Interviewer: The starting design is a nanobody against an Smr domain-containing protein from a Spirochaetota bacterium.

The target sequence is: MIKGNTDNSDEYIIIELSDTIDLHCFHPKDIKGILDEFLDNALTKRYKKVEIIHGKGKSVNKSIVHNYLKQDPRIINFFDKPGNWGTTVVILKNGE

The nanobody starts as: QVQLQESGGGLVQPGGSLRLSCTASESIDSFSVMGWYRQISGKERELVARIYRILGGTDYSDSVKGRFTITRDNTKNTVYLQMNSLKRGDTAVYYCNARRFIDGTREDIWGQGTQVTVSS

Backbone model:
Amino acid sequence: MIKGNTDNSDEYIIIELSDTIDLHCFHPKDIKGILDEFLDNALTKRYKKVEIIHGKGKSVNKSIVHNYLKQDPRIINFFDKPGNWGTTVVILKNGE
Amino acid sequence: QVQLQESGGGLVQPGGSLRLSCTASESIDSFSVMGWYRQISGKERELVARIYRILGGTDYSDSVKGRFTITRDNTKNTVYLQMNSLKRGDTAVYYCNARRFIDGTREDIWGQGTQVTVSS
Repeated sequence: MIKGNTDNSDEYIIIELSDTIDLHCFHPKDIKGILDEFLDNALTKRYKKVEIIHGKGKSVNKSIVHNYLKQDPRIINFFDKPGNWGTTVVILKNGE
Repeated sequence: QVQLQESGGGLVQPGGSLRLSCTASESIDSFSVMGWYRQISGKERELVARIYRILGGTDYSDSVKGRFTITRDNTKNTVYLQMNSLKRGDTAVYYCNARRFIDGTREDIWGQGTQVTVSS
């Protein structure tokens, strides 16, 4: 197992966790820019599926995420993660 | 309107190096993603490198990994592409790109391009 920065406990070793992002650490004003960066990186890494952690129910973050994803051309579809409605699963377009 | 000005292109021999610069007419703090793309004659424009502001980090196309490095200098409103070990296949027009969100709308800004020619 290769570890990058061991003093940073929030999955930083996780270049592989770039297929999952937790939005709780970010200010809502940055969410759209974060999603843009996250999805571009994911397409460059050729991920087919990514997960976005935003919180349950009527959270402001979930609403921002879903509204963004409805209009993003990089997305085939998205849905609530089974058993964890605080997470959205996103299927990326694999059409070059 | 934001303008991106590329410089540093030119003629270089195989194995040589060039550094491209892209200077924005406004602070680059407003852009979430900046990057370099290139158009090789007869092909579609392709990604070379990206640098991310909010999440941090960089992406490179497979054809340039280990040879090219993208960096940014916020105090000069400039993004750089250091190109080492240049090959004839790197000959292209190189374009700077910057993206931001204004009122929820994504804006993409492109430079006019700079020619890089790798030839003996």

How does it sit on the target?

Designer: Every structure and binding outcome here is computed, not measured. Residues are numbered sequentially along each chain, without an antibody numbering scheme.

The binder lies against a helical surface carrying the target's acidic D36, E37 and D40. In CDR1, S32 and V33 rest on E37. In CDR2, the backbone of R53, I54 and L55 hydrogen-bonds to that same glutamate, while I54 and L55 cover the target's F26 and I34. Binder R50 pairs with target D40, Y52 meets N41, and D59 pairs with K45. From CDR3, R99 and R106 form salt bridges to target D36, and F101 lies over K32 and G33.

Interviewer: Is the V33A/I54V mutant predicted to bind more strongly?

Designer: No, it is predicted to bind more weakly, so the parent sequence stays. Both side chains shrink. A33 loses its contact with target E37. V54 touches the target's D30 and I34 but gives up F26, G33 and E37, including the backbone hydrogen bond. Binder Y52 gains a hydrogen bond to D40, while L55 leaves I21 and F38. Thinner packing may explain the loss, but neither substitution can be blamed individually.

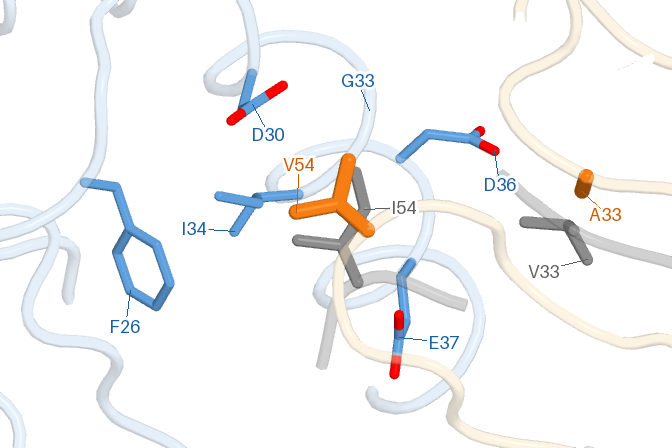
V33A/I54V near target F26, D30, I34 and E37, with old side chains in gray, new ones in orange and target residues in blue. Each close-up shows one of several predicted models, with close polar atoms joined by dashes; the text goes by what most predictions agree on, which may be fewer bonds.

Interviewer: Would you expect S32R to help the binder engage the target?

Designer: No, it should hinder engagement. The CDR1 serine rests against target E37, and with arginine the prediction finds no dependable binding arrangement. A positive charge looks attractive beside acidic residues, but this long, flexible side chain may be unable to place it usefully.

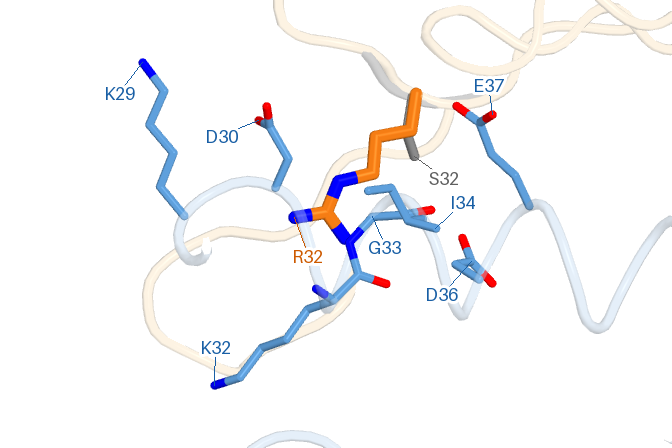
S32R laid onto the parent's pose, near target D30, D36 and E37.

Interviewer: Does Y52H reduce the binder's predicted hold?

Designer: Yes, the predicted hold is reduced. The CDR2 tyrosine lies against target E37 and N41 and hydrogen-bonds to the N41 backbone. With histidine, the binder's placement becomes uncertain. Its smaller ring probably cannot supply the same reach and packing.

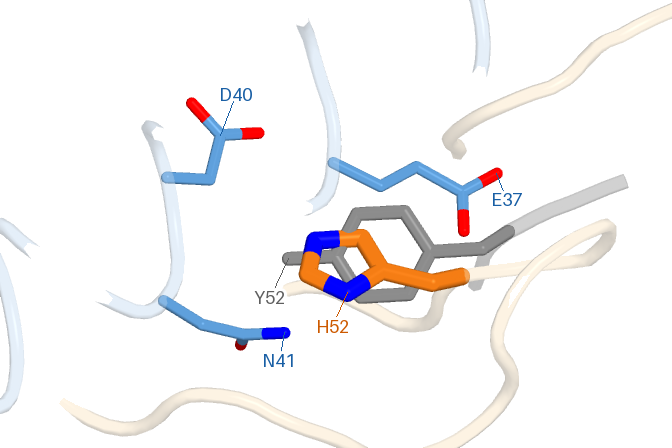
Y52H beside target E37, D40 and N41.

Interviewer: Is I54P expected to bind less well than the parent sequence?

Designer: Yes, much weaker binding is predicted. The isoleucine covers target F26, G33, I34 and E37, whereas the proline mutant has no reliable pose. Proline lacks a backbone NH and restricts the loop's shape, so it plausibly disrupts the CDR2 backbone's hydrogen bonding to E37.

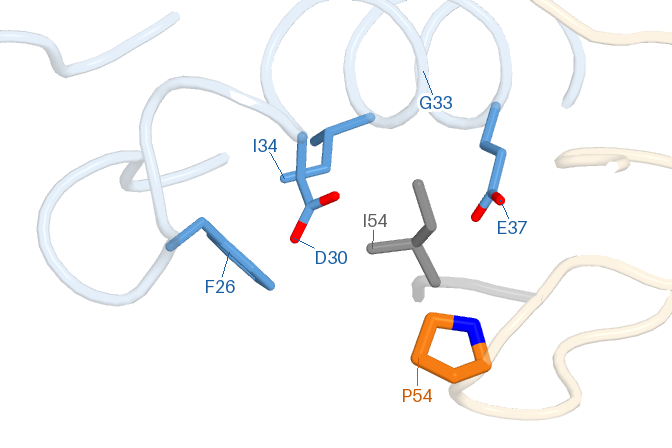
I54P laid onto the parent's pose, near target F26, G33, I34 and E37.

Interviewer: Is I54D predicted to bind more strongly?

Designer: No, it is predicted to bind far more weakly, and no convincing complex emerges. Aspartate replaces a hydrophobic contact with a negative charge near the target's D30 and E37. Repulsion and lost packing are both likely costs.

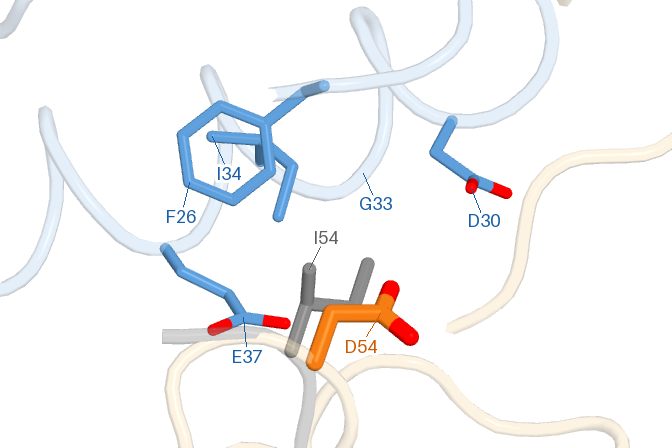
I54D near target F26, D30, I34 and E37.

Interviewer: Would you expect I54Y to help?

Designer: Yes, it should help, and this mutant becomes the parent sequence. Tyrosine keeps the contacts with target G33, I34 and E37, along with the backbone hydrogen bond. It leaves F26 but now packs against D30 and hydrogen-bonds to it. Meanwhile binder L55 loses I21, F26 and I34. A broad ring with a polar tip seems to suit this partly hydrophobic, partly acidic patch well enough to outweigh those losses.

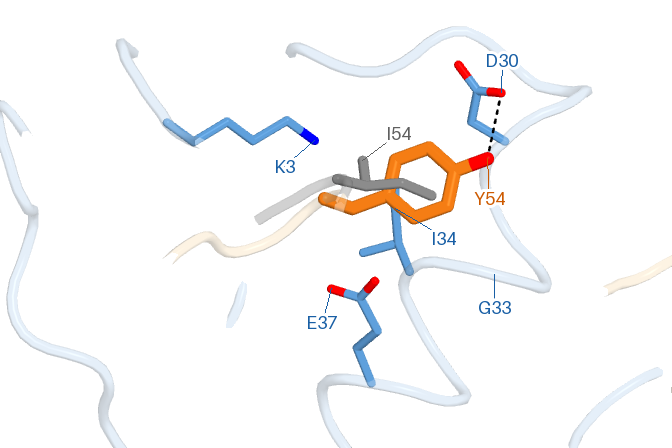
I54Y with the old binder laid onto the new pose, near target D30, G33, I34 and E37.

Interviewer: Does S32Y loosen the modelled hold?

Designer: No, the predicted hold becomes firmer, so S32Y joins I54Y in the parent sequence. The serine touches target G33 and E37. Tyrosine keeps both and extends to D36, packing against it and forming a hydrogen bond. Binder R106 also settles against D36 and L55 against N41, although F101 loses D36 and Y68. Glycine leaves the helix surface open, which may let a flat ring fit where arginine does poorly.

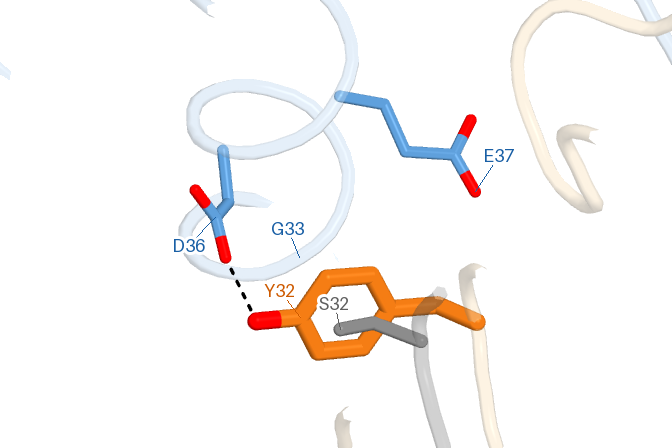
S32Y beside target G33, D36 and E37.

Interviewer: Is F101L expected to bind less well than the parent sequence?

Designer: Yes, much weaker binding is expected. This CDR3 phenylalanine lies over the target's K32 and G33, and with leucine the binder has no well-defined position. Both residues are hydrophobic, so the ring's size and flat shape probably matter.

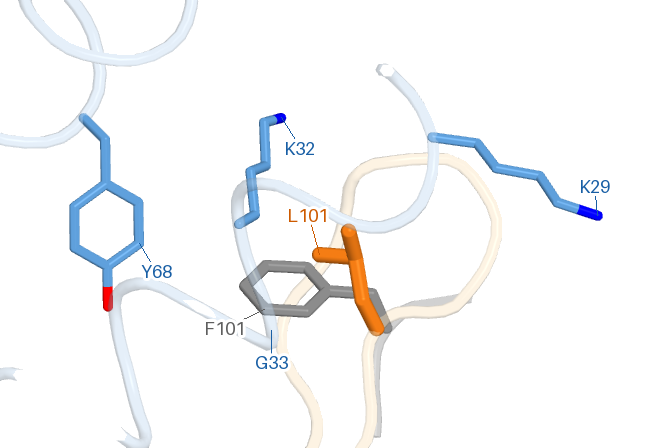
F101L laid onto the parent's pose, near target K32, G33 and Y68.

Interviewer: Is T105E predicted to bind more strongly?

Designer: No, predicted binding is comparable, and the substitution is not kept. Neither threonine nor glutamate at this CDR3 position makes a lasting contact with the target. The neighboring R106 stops packing against target D36, with no evident cost.

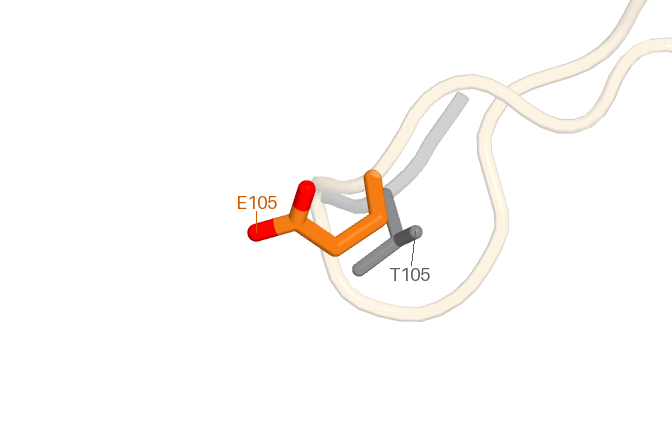
T105E, with no target residue close enough to be drawn.

Interviewer: Would you expect D59S to help engagement?

Designer: No, it should hinder it greatly. The CDR2 aspartate hydrogen-bonds to target N41, touches T44 and forms a salt bridge with K45. With serine, the pose cannot be trusted. Serine is polar but shorter and uncharged, which suggests that the pairing with lysine matters.

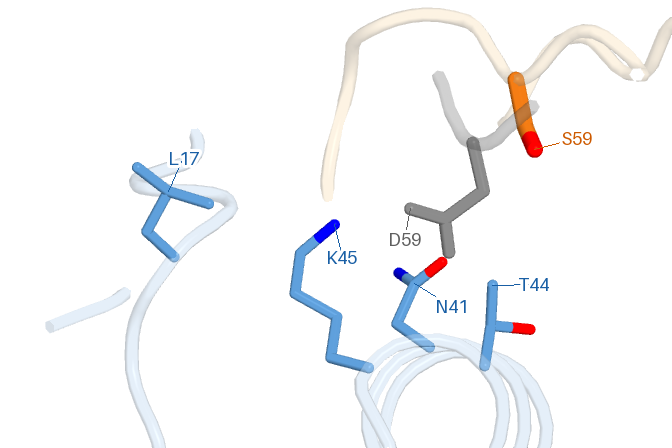
D59S near target N41, T44 and K45.

Interviewer: Does Y52S reduce the computed hold?

Designer: Yes, the predicted hold is greatly reduced. Serine hydrogen-bonds to target E37 but loses tyrosine's packing and its bond to the N41 backbone. The binder shifts, making new contacts with the target's I15 and L17, and binder R50 loses both its salt bridge to D40 and its hydrogen bond to T44. Together with the histidine result, this suggests that the full tyrosine helps seat CDR2.

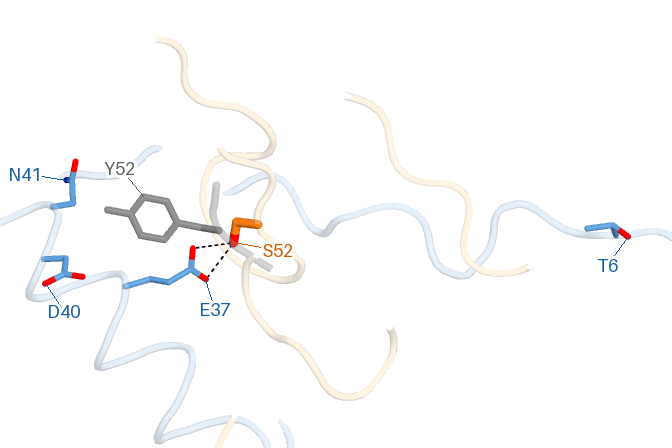
Y52S near target E37, D40 and N41.

Interviewer: Is Y32R expected to bind less well than the parent sequence?

Designer: Yes, far weaker binding is predicted. The substitution removes the ring over target G33, D36 and E37 and its hydrogen bond to D36, and no credible pose remains. Arginine now falls below both serine and tyrosine here, so opposite charge alone seems insufficient.

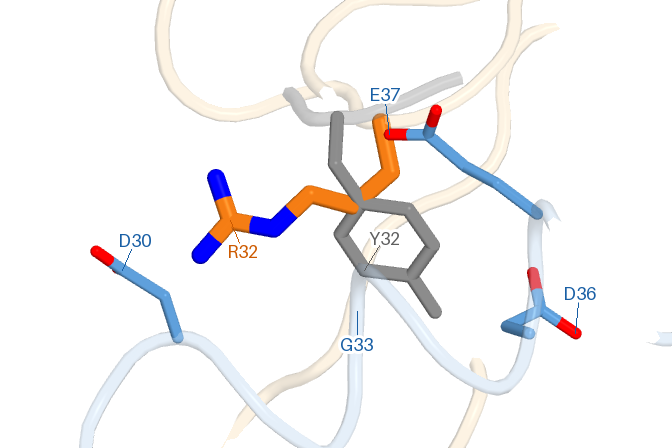
Y32R beside target G33, D36 and E37.

Interviewer: Is D59I predicted to bind more strongly?

Designer: No, it is predicted to bind much more weakly. Isoleucine packs against target N41 and T44 but cannot make aspartate's hydrogen bond or its salt bridge to K45. The binder moves: Y52 gains contacts with D40, while Y32 leaves E37 and R50 loses its hydrogen bond to T44. As with serine, the missing carboxylate is the likely cause.

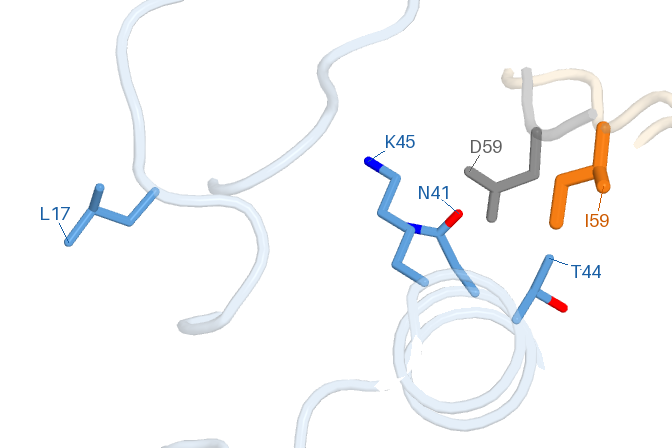
D59I near target N41, T44 and K45.

Interviewer: Would you expect Y54P to help?

Designer: No, it should hinder engagement severely, and the binder's placement is again unresolved. Proline removes the ring spanning target D30 to E37, the hydroxyl that can bond to D30, and the backbone NH. That fits the earlier I54P result.

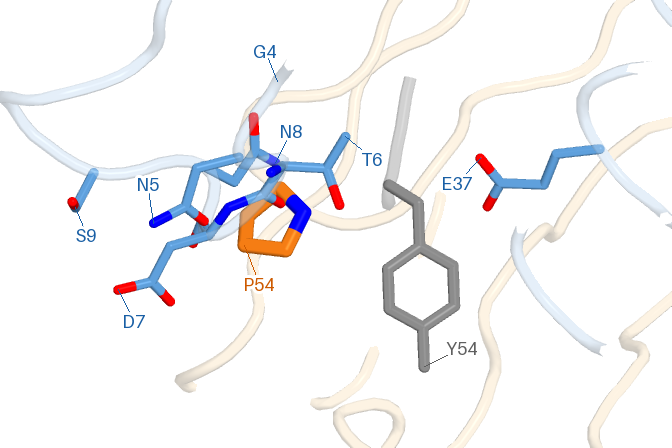
Y54P laid onto the parent's pose, with target E37 and G4 through S9.

Interviewer: Does R53L weaken the modelled hold?

Designer: Yes, the predicted hold is much weaker. The arginine's only steady contact is a backbone hydrogen bond to target E37, and leucine keeps it. Yet the pose shifts, bringing binder Y52 and L55 against target L17 and taking L55 off N41. The contacts at position 53 do not explain this. Arginine may support the loop or offset the target's negative charge from a distance.

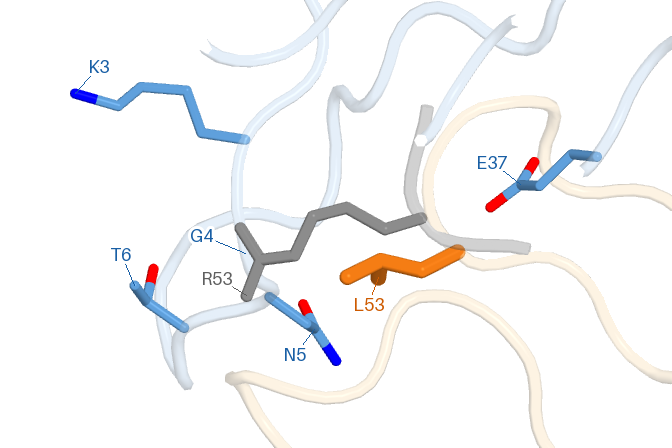
R53L with target E37 and K3 through T6.

Interviewer: Is V33T/G57T expected to bind less well than the parent sequence?

Designer: No, better binding is predicted, and both substitutions are kept. In CDR1, the valine only grazes target E37, while the similarly sized threonine hydrogen-bonds to it. Position 57 in CDR2 makes no steady target contact as either glycine or threonine. Binder Y52 gains packing against D40, and R106 loses its packing against D36. The new hydrogen bond is a plausible reason, but T57 could also affect the loop, and their contributions cannot be separated.

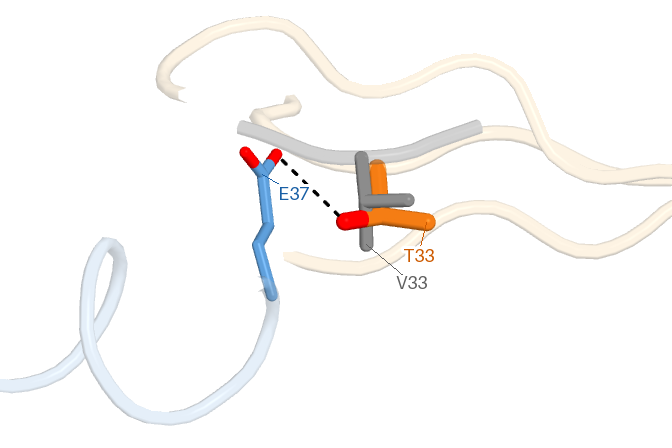
V33T beside target E37.

Interviewer: Which design comes out best overall?

Designer: The S32Y/V33T/I54Y/G57T mutant, which is predicted to bind far better than the starting design and has a confidently modelled interface.

Its sequence is: QVQLQESGGGLVQPGGSLRLSCTASESIDSFYTMGWYRQISGKERELVARIYRYLGTTDYSDSVKGRFTITRDNTKNTVYLQMNSLKRGDTAVYYCNARRFIDGTREDIWGQGTQVTVSS

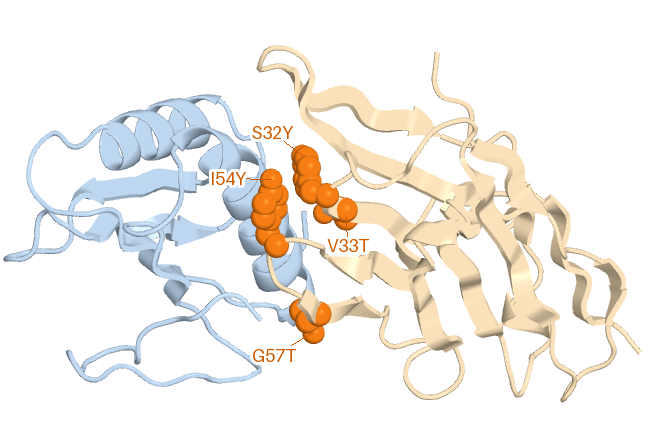
The whole final complex, with the target in pale blue, the binder in pale orange and side chains that differ from the start as orange spheres.

Interviewer: What does this target want from a binder?

Designer: The predictions favor aromatic rings laid along the helix, with hydrogen bonds to its acidic side chains. Tyrosines at binder positions 32 and 54 cover target G33 and reach D36 and D30, respectively. Y52 seems to seat the binder against N41, and position 101 prefers phenylalanine to leucine. Target E37 is the hub, meeting the backbone of binder residues 53 to 55 and the threonine at 33, whose benefit is seen only together with T57.

The predictions also favor keeping aspartate at 59, opposite target K45, and arginine at 53. Binder R50, R99 and R106 pair with target D36 or D40, and framework D62 with R46, although no substitution tests them. What to avoid is proline or aspartate at 54, arginine at 32, smaller side chains at 52 and 101, and losing the charge at 53 or 59.